# Designing a minibinder against an HNH nuclease domain-containing protein

Target sequence: MSKVRQNYWKLVLEETETRCIYSNLVLTTDNISLDHYLPWSFVAHDLLWNLIPIIPSVNSSKSNNIPSVDKYFHKFIELQHLGLTVSKNKMTDQEWNKYIESYIADLKITDRNNLLDYKILTIAYSNTVLPLVSLAINQGFSGNWYY

Starting binder sequence: GEEERQAIIAILRPMTDEVVETVTSILEENPDLDELDLDEVIQAGYSALFNINVFAFLHVNDKELLKEIQEAAQKLHELEEAN

Here is the predicted structure of the unmutated complex.
């Protein structure tokens, strides 16, 4: 896992108290792993828009499963929005623009400021991720994982 | 039909190879990239492969091509770890 992407989330955790979306335990910079919301075995990338910090033991339990959309998808988006908001406030525009390029490219957002609009971000994530969940299930991935 | 499907595969395979080759060349030609700029190059490669992967799933769903795209992504991962 890239140190750059790890440092992004550690910066966020230093600025605000954040909880694991699965376990609801408080995250600290010492007790996290970066987890693929959509599993690496399906998407084949470590892009930041698909990565969140979680408790390491949760990662082992989740494995290659796709988290329940009903329970976790909006929590995942809320955490991503928090990360984008905190990083925007703590970085120069030049630095921030480099971190968020994959969000622009893969979520099809043309104006960078729209990443900070929770409603627009939710629509973009839904349009990208929900069809991918369907494709992954059709390929034999287990959907509806619960912690 | 099958003829159209094979034509799509014939386009996507070189595109997949070109992503890895391009990222490799950029990193070789720019050994002094700082950490954030190196990460940006790797992320651009991942995004390109991700979009090829989604297109391949939707339009051809060819097992061998999807495996090649996964292997290309693994090569980018290895390039990232080597730098």
């Amino acid at each position: 896992m890239s140190k750059v992407r790890q440092n992004y989330w550690k910066l966020v955790l230093e600025e605000t108290e954040t909880r694991c979306i699965y376990s609801n335990l408080v995250l600290t910079t010492d007790n996290i792993s970066l987890d693929h919301y959509l599993p690496w075995s399906f998407v084949a990338h470590d892009l930041l828009w698909n990565l969140i910090p979680i408790i390491p033991s949760v990662n082992s339990s989740k494995s290659n499963n796709i988290p329940s959309v009903d329970k976790y998808f909006h929590k995942f988006i809320e955490l991503q929005h928090l990360g984008l908001t905190v990083s925007k406030n703590k970085m120069t525009d030049q630095e921030w623009n480099k971190y968020i390029e994959s969000y622009i490219a893969d979520l099809k957002i043309t104006d960078r400021n729209n990443l900070l609009d929770y409603k627009i971000l939710t629509i973009a994530y839904s349009n990208t991720v929900l069809p991918l969940v369907s494709l992954a299930i059709n390929q034999g991935f287990s959907g509806n994982w619960y912690y | 039909g099958e003829e159209e499907r094979q034509a799509i595969i014939a386009i996507l395979r070189p595109m997949t190879d070109e992503v890895v080759e391009t990222v490799t060349s950029i990193l070789e030609e720019n050994p002094d990239l700082d950490e954030l700029d190196l990460d940006e190059v790797i992320q651009a490669g991942y995004s390109a492969l991700f979009n090829i992967n989604v297109f391949a799933f939707l339009h051809v769903n060819d097992k061998e091509l999807l495996k090649e795209i996964q292997e290309a992504a693994q090569k980018l991962h290895e390039l990232e770890e080597a730098n």

The target is an HNH nuclease domain-containing protein from Aetokthonos hydrillicola, and the sequence shown may be a single domain of it. The binder has 83 residues. All structures and binding changes here are computational predictions, with no measurement to confirm them.

The site includes the target's W40–W49 stretch, rich in aromatic and aliphatic side chains, and a helical surface bearing L132, L135 and Q139. The target also presents the positive charges of R5, K98 and K108 and the negative charges of D46, E101 and D106. The binder meets this surface mainly with helices 2 and 3.

Each trial makes replacements in the parent sequence, meaning the best binder so far, and is compared with it.

## Trial 1: E28→K/Q74→M

With E28→K/Q74→M, predicted affinity is about unchanged. Binder position 28, in helix 1, makes no lasting contact with the target whichever charge it carries. In helix 3, Q74 only grazes the target's W40, whereas methionine packs against it. A flexible, sulfur-containing side chain generally suits an aromatic ring, but the pair brings no net gain, and the starting design remains the parent sequence.

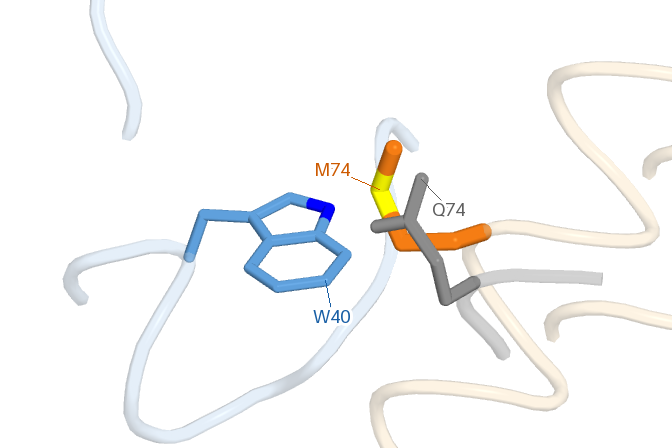
Q74→M beside the target's W40, with the old side chain in gray, the new one in orange and the target in blue. The close-ups each come from a single predicted structure, whose polar contacts are dashed; only those that persist from model to model count as bonds in the text.

## Trial 2: L36→I/F50→L

L36→I/F50→L is predicted to weaken binding. In helix 2 of the parent sequence, L36 lies against the target's E95, K98 and Y99, and F50 against its H45, W49, D106 and L132. The variant cannot be placed reliably, so its contacts are unknown. Both replacements remain hydrophobic, which suggests a problem of shape at one or both positions. Neither is kept.

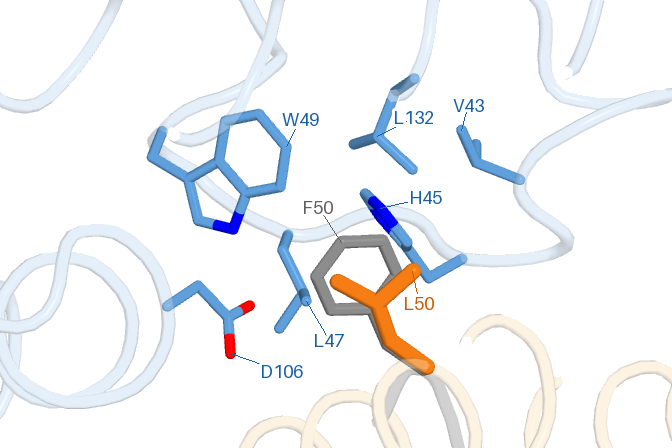
F50→L among the target's V43, H45, L47, W49, D106 and L132.

## Trial 3: E40→G/E80→R

E40→G/E80→R scores below the parent sequence and is dropped. The binder's E40 and E80 sit near the target's acidic E101 and D46, respectively, so removing them could relieve repulsion. However, E80 also forms a salt bridge with target R5, while arginine merely brushes target S2 and V4. Glycine makes no steady contact and tends to destabilize helices. The lost bridge or a looser helix 2 could explain the decline.

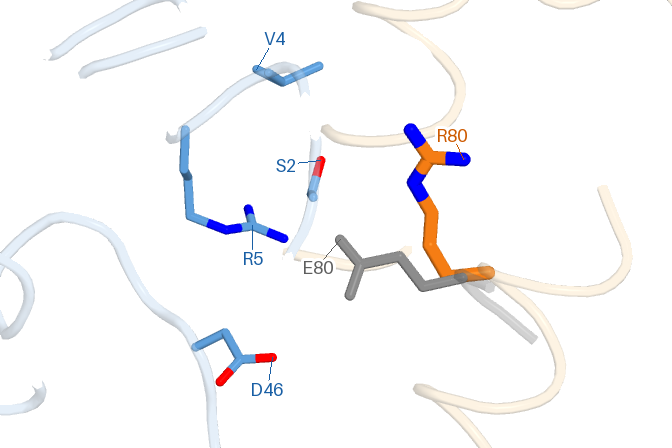
E80→R near the target's S2, V4, R5 and D46.

## Trial 4: E35→V/E40→D

Predicted affinity decreases with E35→V/E40→D, so the parent sequence stands. In helix 2, E35 rests against the target's V4, which valine scarcely reaches. Aspartate keeps the charge at binder position 40 but only skims target K98 and E101. Both side chains become shorter, so lost reach may be responsible, as may the lower helix preference of both new residues.

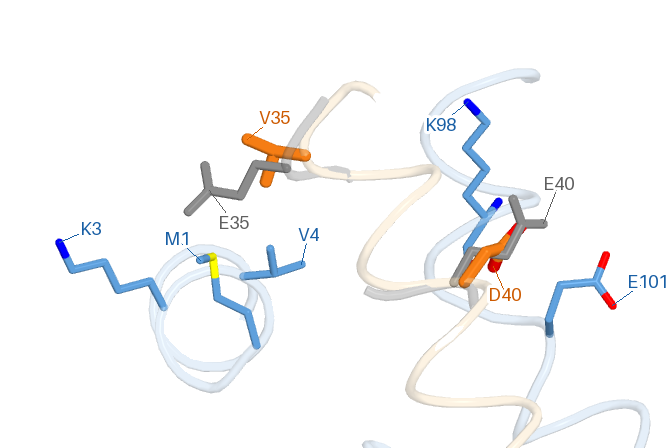
E40→D and E35→V with the target's M1, K3, V4, K98 and E101.

## Trial 5: D37→M/F50→L

The D37→M/F50→L variant is predicted to bind more weakly and is set aside. Methionine has no charge to sustain the salt bridge from binder D37 to target K98, and leucine replaces the ring lying against target H45 and W49. No dependable binding arrangement emerges. F50→L has now appeared in two unfavorable pairs, which casts suspicion on it without isolating it.

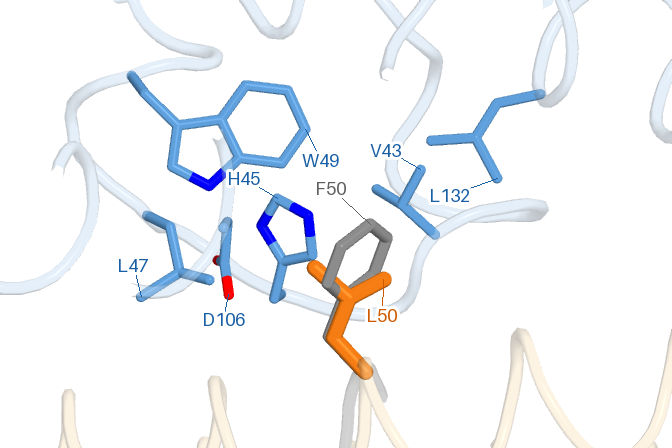
F50→L at the target surface that includes H45, W49, D106 and L132.

## Trial 6: Q43→L/F50→D

Q43→L/F50→D is predicted to be severely damaging and is discarded. The binder's Q43, in helix 2, touches target L47 and hydrogen-bonds to target S102, a bond that a leucine side chain cannot make. Aspartate at binder position 50 would put a negative charge among hydrophobic residues and near the target's D106. Either could be costly, though the variant's placement is too uncertain to show what happens.

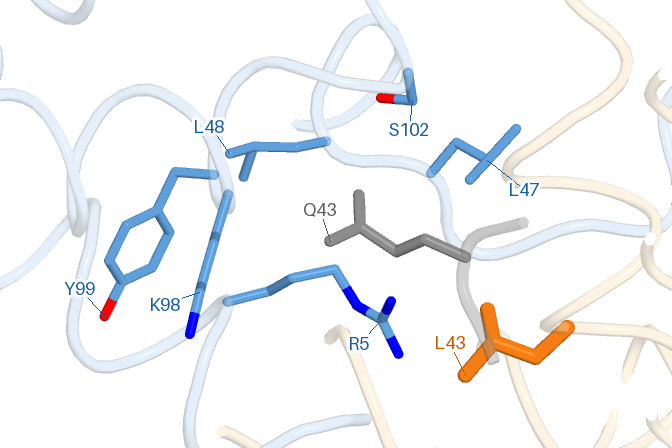
Q43→L, with the variant overlaid on the parent's pose, near the target's L47, K98, Y99 and S102.

## Trial 7: L36→Q/F57→D

L36→Q/F57→D scores below the parent sequence, which is retained. The binder's Q36 still touches target K98 and hydrogen-bonds to the target backbone at E95, but loses leucine's contact with target Y99. Farther along helix 2, D57 trades phenylalanine's packing against target F42 and Q139 for a hydrogen bond to Q139, while binder N61 loses its own bond to that residue. The new polar contacts apparently do not repay these losses.

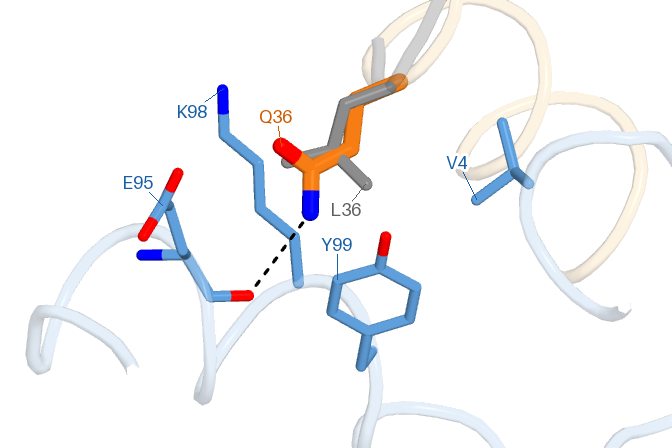
L36→Q beside the target's V4, E95, K98 and Y99.

## Trial 8: D37→N/N61→G

D37→N/N61→G is predicted to be tolerated, with little change, and is not adopted. The binder's N37 holds target K98 through a hydrogen bond in place of a salt bridge. Glycine in the binder's loop gives up the bond to target Q139, while binder E80 gains one to target S2. A neutral polar partner may be enough for K98, although gains and losses could be cancelling.

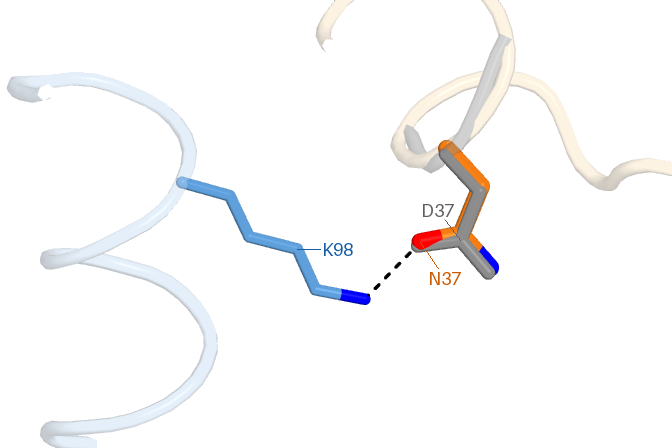
D37→N next to the target's K98.

## Trial 9: N51→E/A73→F

Predicted affinity increases with N51→E/A73→F. In helix 2, glutamate turns a hydrogen bond with target K108 into a salt bridge. In helix 3, phenylalanine keeps alanine's contact with target A44 and extends to target H45. The binder's H77 also gains packing against target W40 and a hydrogen bond to the A44 backbone. Charge pairing and wider packing are both plausible causes, and both replacements enter the parent sequence.

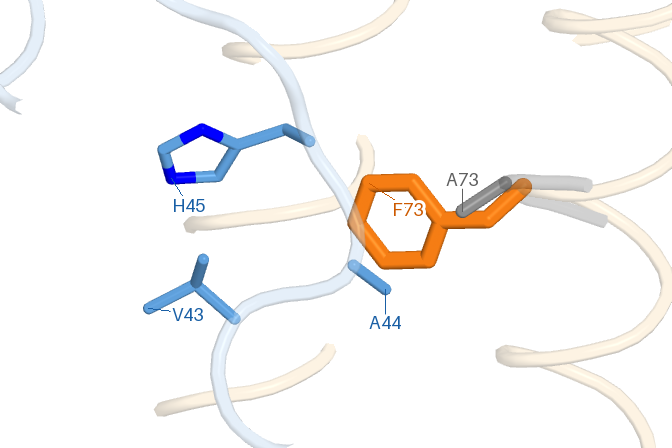
A73→F beside the target's V43, A44 and H45.

## Trial 10: D39→A/F57→R

D39→A/F57→R is predicted to strengthen binding. Alanine at binder position 39 still touches target V4 but gives up a hydrogen bond to target S2 and a salt bridge with target R5. The parent's F57 lies against target L135 and Q139; arginine keeps these contacts, reaches target F42 and hydrogen-bonds to Q139. Packing shifts elsewhere too, with binder V54 meeting target L132 and binder H77 leaving target W40.

Arginine's long aliphatic stem and polar tip seem suited to this mixed surface, although its effect cannot be separated from alanine's. Both are carried forward.

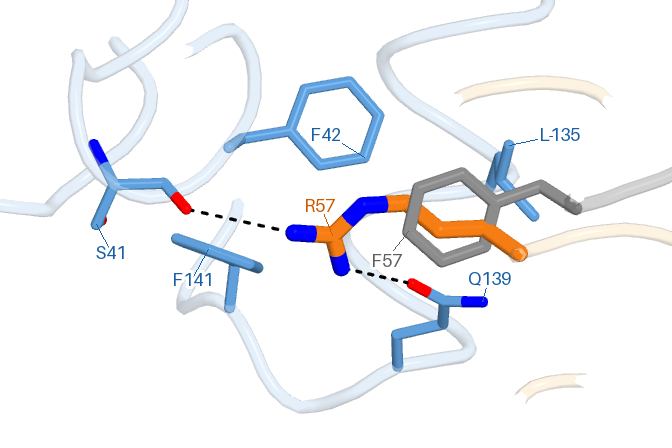
F57→R among the target's S41, F42, L135, Q139 and F141.

## Trial 11: E35→R/E80→F

E35→R/E80→F scores far below the parent sequence and is rejected. The binder's E35 normally leans on target V4, and its E80 pairs with target R5. The replacements remove that pairing and add positive charge near the target's basic N-terminal segment. An electrostatic mismatch is plausible, but no reliable model of the bound variant is available to check it.

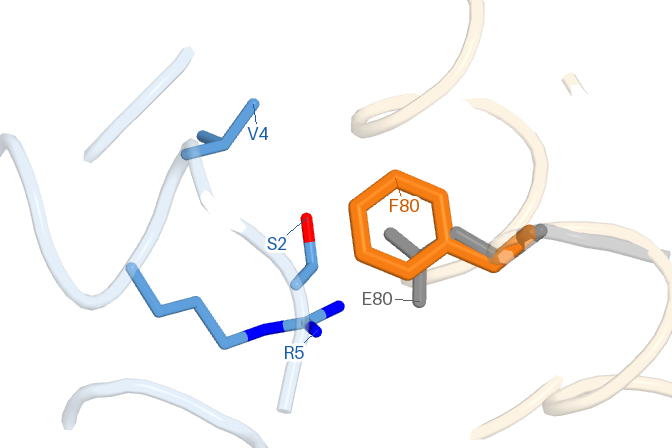
E80→F, with the variant overlaid on the parent's pose, near the target's S2, V4 and R5.

## Trial 12: F73→A/Q74→M

F73→A/Q74→M is predicted to be advantageous, and the variant becomes the parent sequence. Restoring alanine at binder position 73 keeps the contact with target A44 and releases target H45. Methionine packs against target W40, where glutamine has no steady contact. The binder's N53 and R57 gain hydrogen bonds to the target backbone at V43 and F42, respectively.

Q74→M brings no net gain in trial 1, so its value may depend on the surrounding sequence, or removing the bulky ring may help the binder settle.

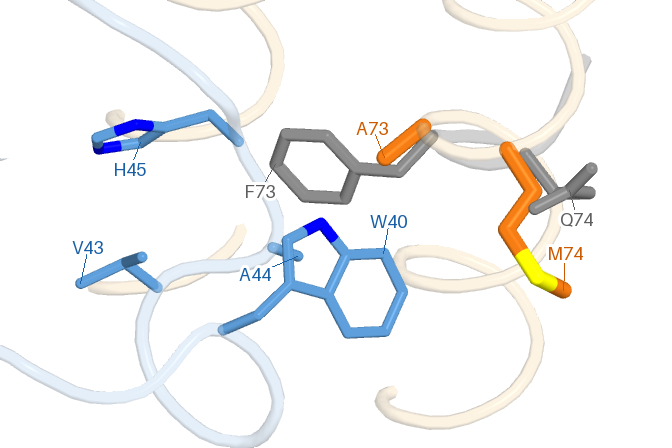
F73→A and Q74→M with the target's W40, V43, A44 and H45.

## Trial 13: D37→V/N53→S

Predicted affinity decreases sharply with D37→V/N53→S, and neither replacement is kept. Valine loses the salt bridge to target K98 and hardly meets that residue. The binder's N53 hydrogen-bonds to the target backbone at F42 and V43, which serine appears too short to reach. Helix 2 thus loses polar attachments at well-separated points, and either loss may contribute.

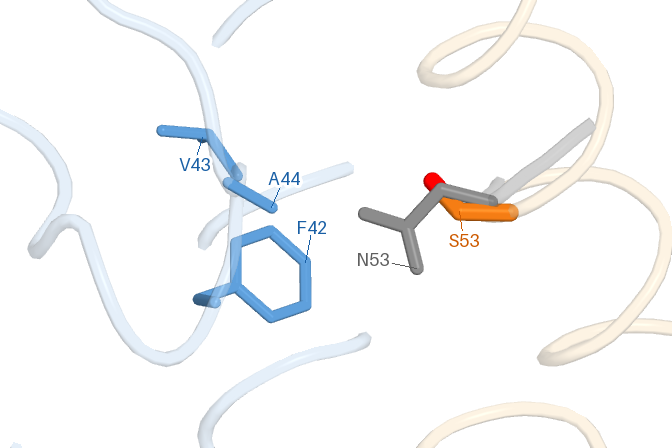
N53→S beside the target's F42, V43 and A44.

## Trial 14: F50→E/E81→Q

The F50→E/E81→Q variant is predicted to bind much more weakly and is dropped. The binder's F50 contacts target V43, H45, W49, D106 and L132. Glutamate touches and hydrogen-bonds to H45, but loses the other packing and brings its charge close to D106. Binder position 81 only grazes target M1 and S2 before and after, so position 50 is the likelier cause, echoing the aspartate of trial 6.

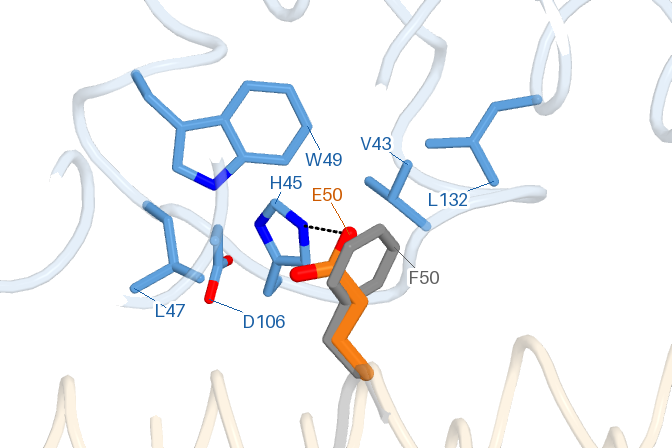
F50→E among the target's V43, H45, L47, W49, D106 and L132.

## Trial 15: F50→N/E81→V

F50→N/E81→V scores about level with the parent sequence, which stays in place. Asparagine retains only the packing against target H45, and valine loses the faint contact with the target's N-terminus. Binder Y46 gains contact with target D46, while binder R57 and L58 lose target L135.

The contacts do not explain why so much packing can be spared, particularly as both F50→L variants fare worse. The comparison with trials 6 and 14 does suggest that negative charge here is more harmful than losing the ring.

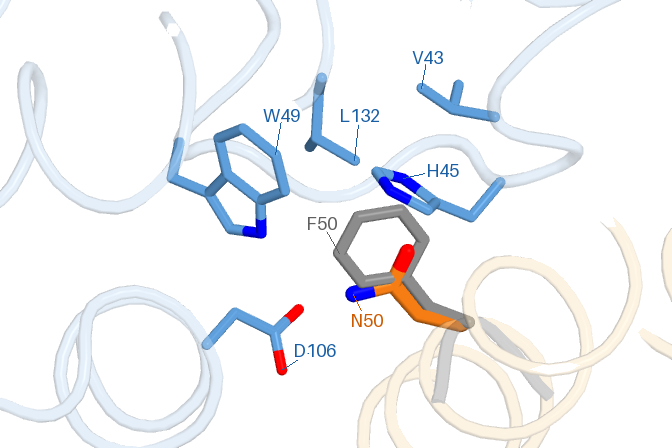
F50→N with the target's V43, H45, W49, D106 and L132.

## Trial 16: Q70→E/E80→Y

Q70→E/E80→Y is predicted to weaken binding and is not retained. In helix 3, E70 still lies against target W40 but loses the hydrogen bond to the target backbone at S41, probably because glutamate lacks glutamine's amide donor. Tyrosine keeps the bond to target S2 and packs against target R5 without forming a salt bridge. Packing appears not to compensate for the lost polar pairings.

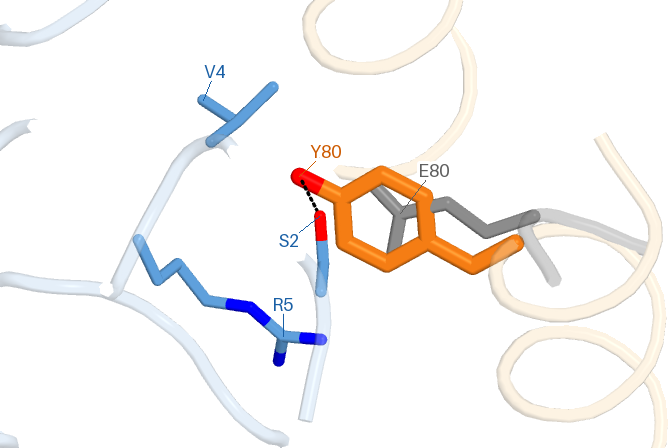
E80→Y beside the target's S2, V4 and R5.

## Trial 17: L36→A/E80→Y

L36→A/E80→Y is predicted to be highly damaging, leaving the parent sequence unchanged. Alanine keeps contact with target K98 but loses target E95 and Y99, and tyrosine again exchanges the salt bridge to target R5 for packing. The binder gains some contacts near position 36, while its V54 and R57 lose target L132 and L135. The decline exceeds that of trial 16, which shares E80→Y, suggesting that leucine's bulk matters.

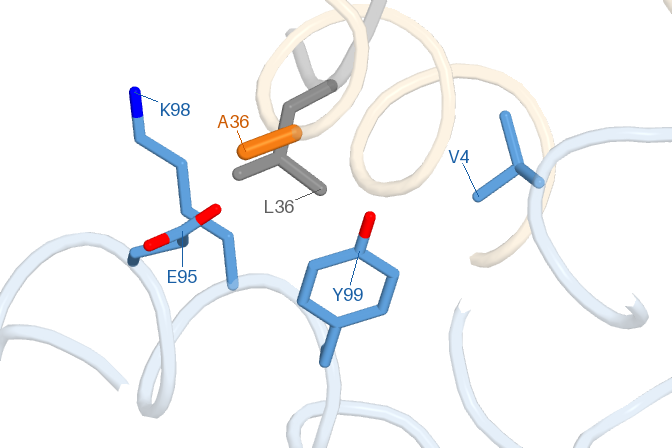
L36→A near the target's V4, E95, K98 and Y99.

## Trial 18: E40→M/Q70→K

E40→M/Q70→K leaves predicted affinity about the same and is not adopted. Methionine lies against target K98, as the parent's E40 now does. Lysine preserves both the packing against target W40 and the hydrogen bond to the target backbone at S41. Together with trial 16, this is consistent with binder position 70 favoring a hydrogen-bond donor.

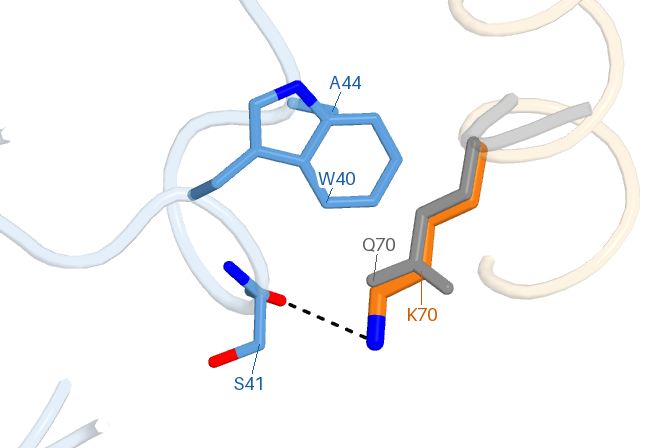
Q70→K with the target's W40, S41 and A44.

## The final design

The best design is the variant from trial 12, which differs from the start by D39→A/N51→E/F57→R/Q74→M. It scores far above the starting design, and its interface is predicted with confidence.

Final binder sequence: GEEERQAIIAILRPMTDEVVETVTSILEENPDLDELDLAEVIQAGYSALFEINVFARLHVNDKELLKEIQEAAMKLHELEEAN

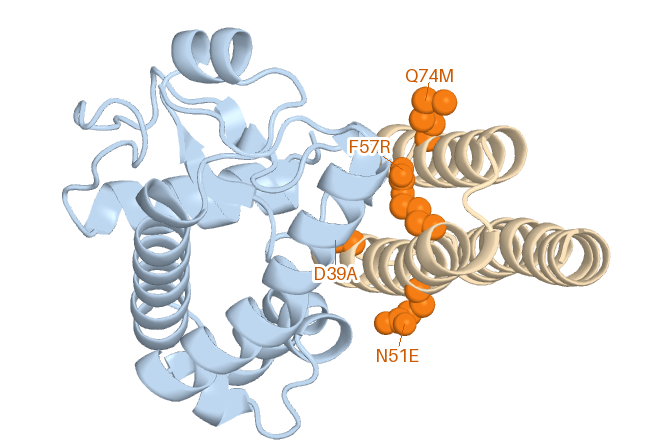
The final complex, with the target in pale blue, the binder in pale orange and the side chains that differ from the start as orange spheres.

## What this target wants from a binder

Because the replacements come in pairs, preferences at single positions are inferences. Along binder helix 2, the predictions favor leucine at 36 against target Y99, an acid or amide at 37 for target K98, and glutamate at 51 for target K108, while alanine suffices at 39. They also favor asparagine at 53, reaching the target backbone, and arginine at 57, combining packing with hydrogen bonds around target F42 and Q139. Phenylalanine at 50 packs broadly, though asparagine appears tolerated.

Along binder helix 3, the predictions favor a long hydrogen-bond donor at 70, alanine at 73 together with methionine at 74 against target W40, and glutamate at 80 for target R5.

They argue against an acid at binder position 50, near target D106, and more tentatively against leucine there. They also disfavor shortening the binder's L36 or N53, making its D37 or Q43 hydrophobic, and exchanging its E80 for a basic or aromatic side chain.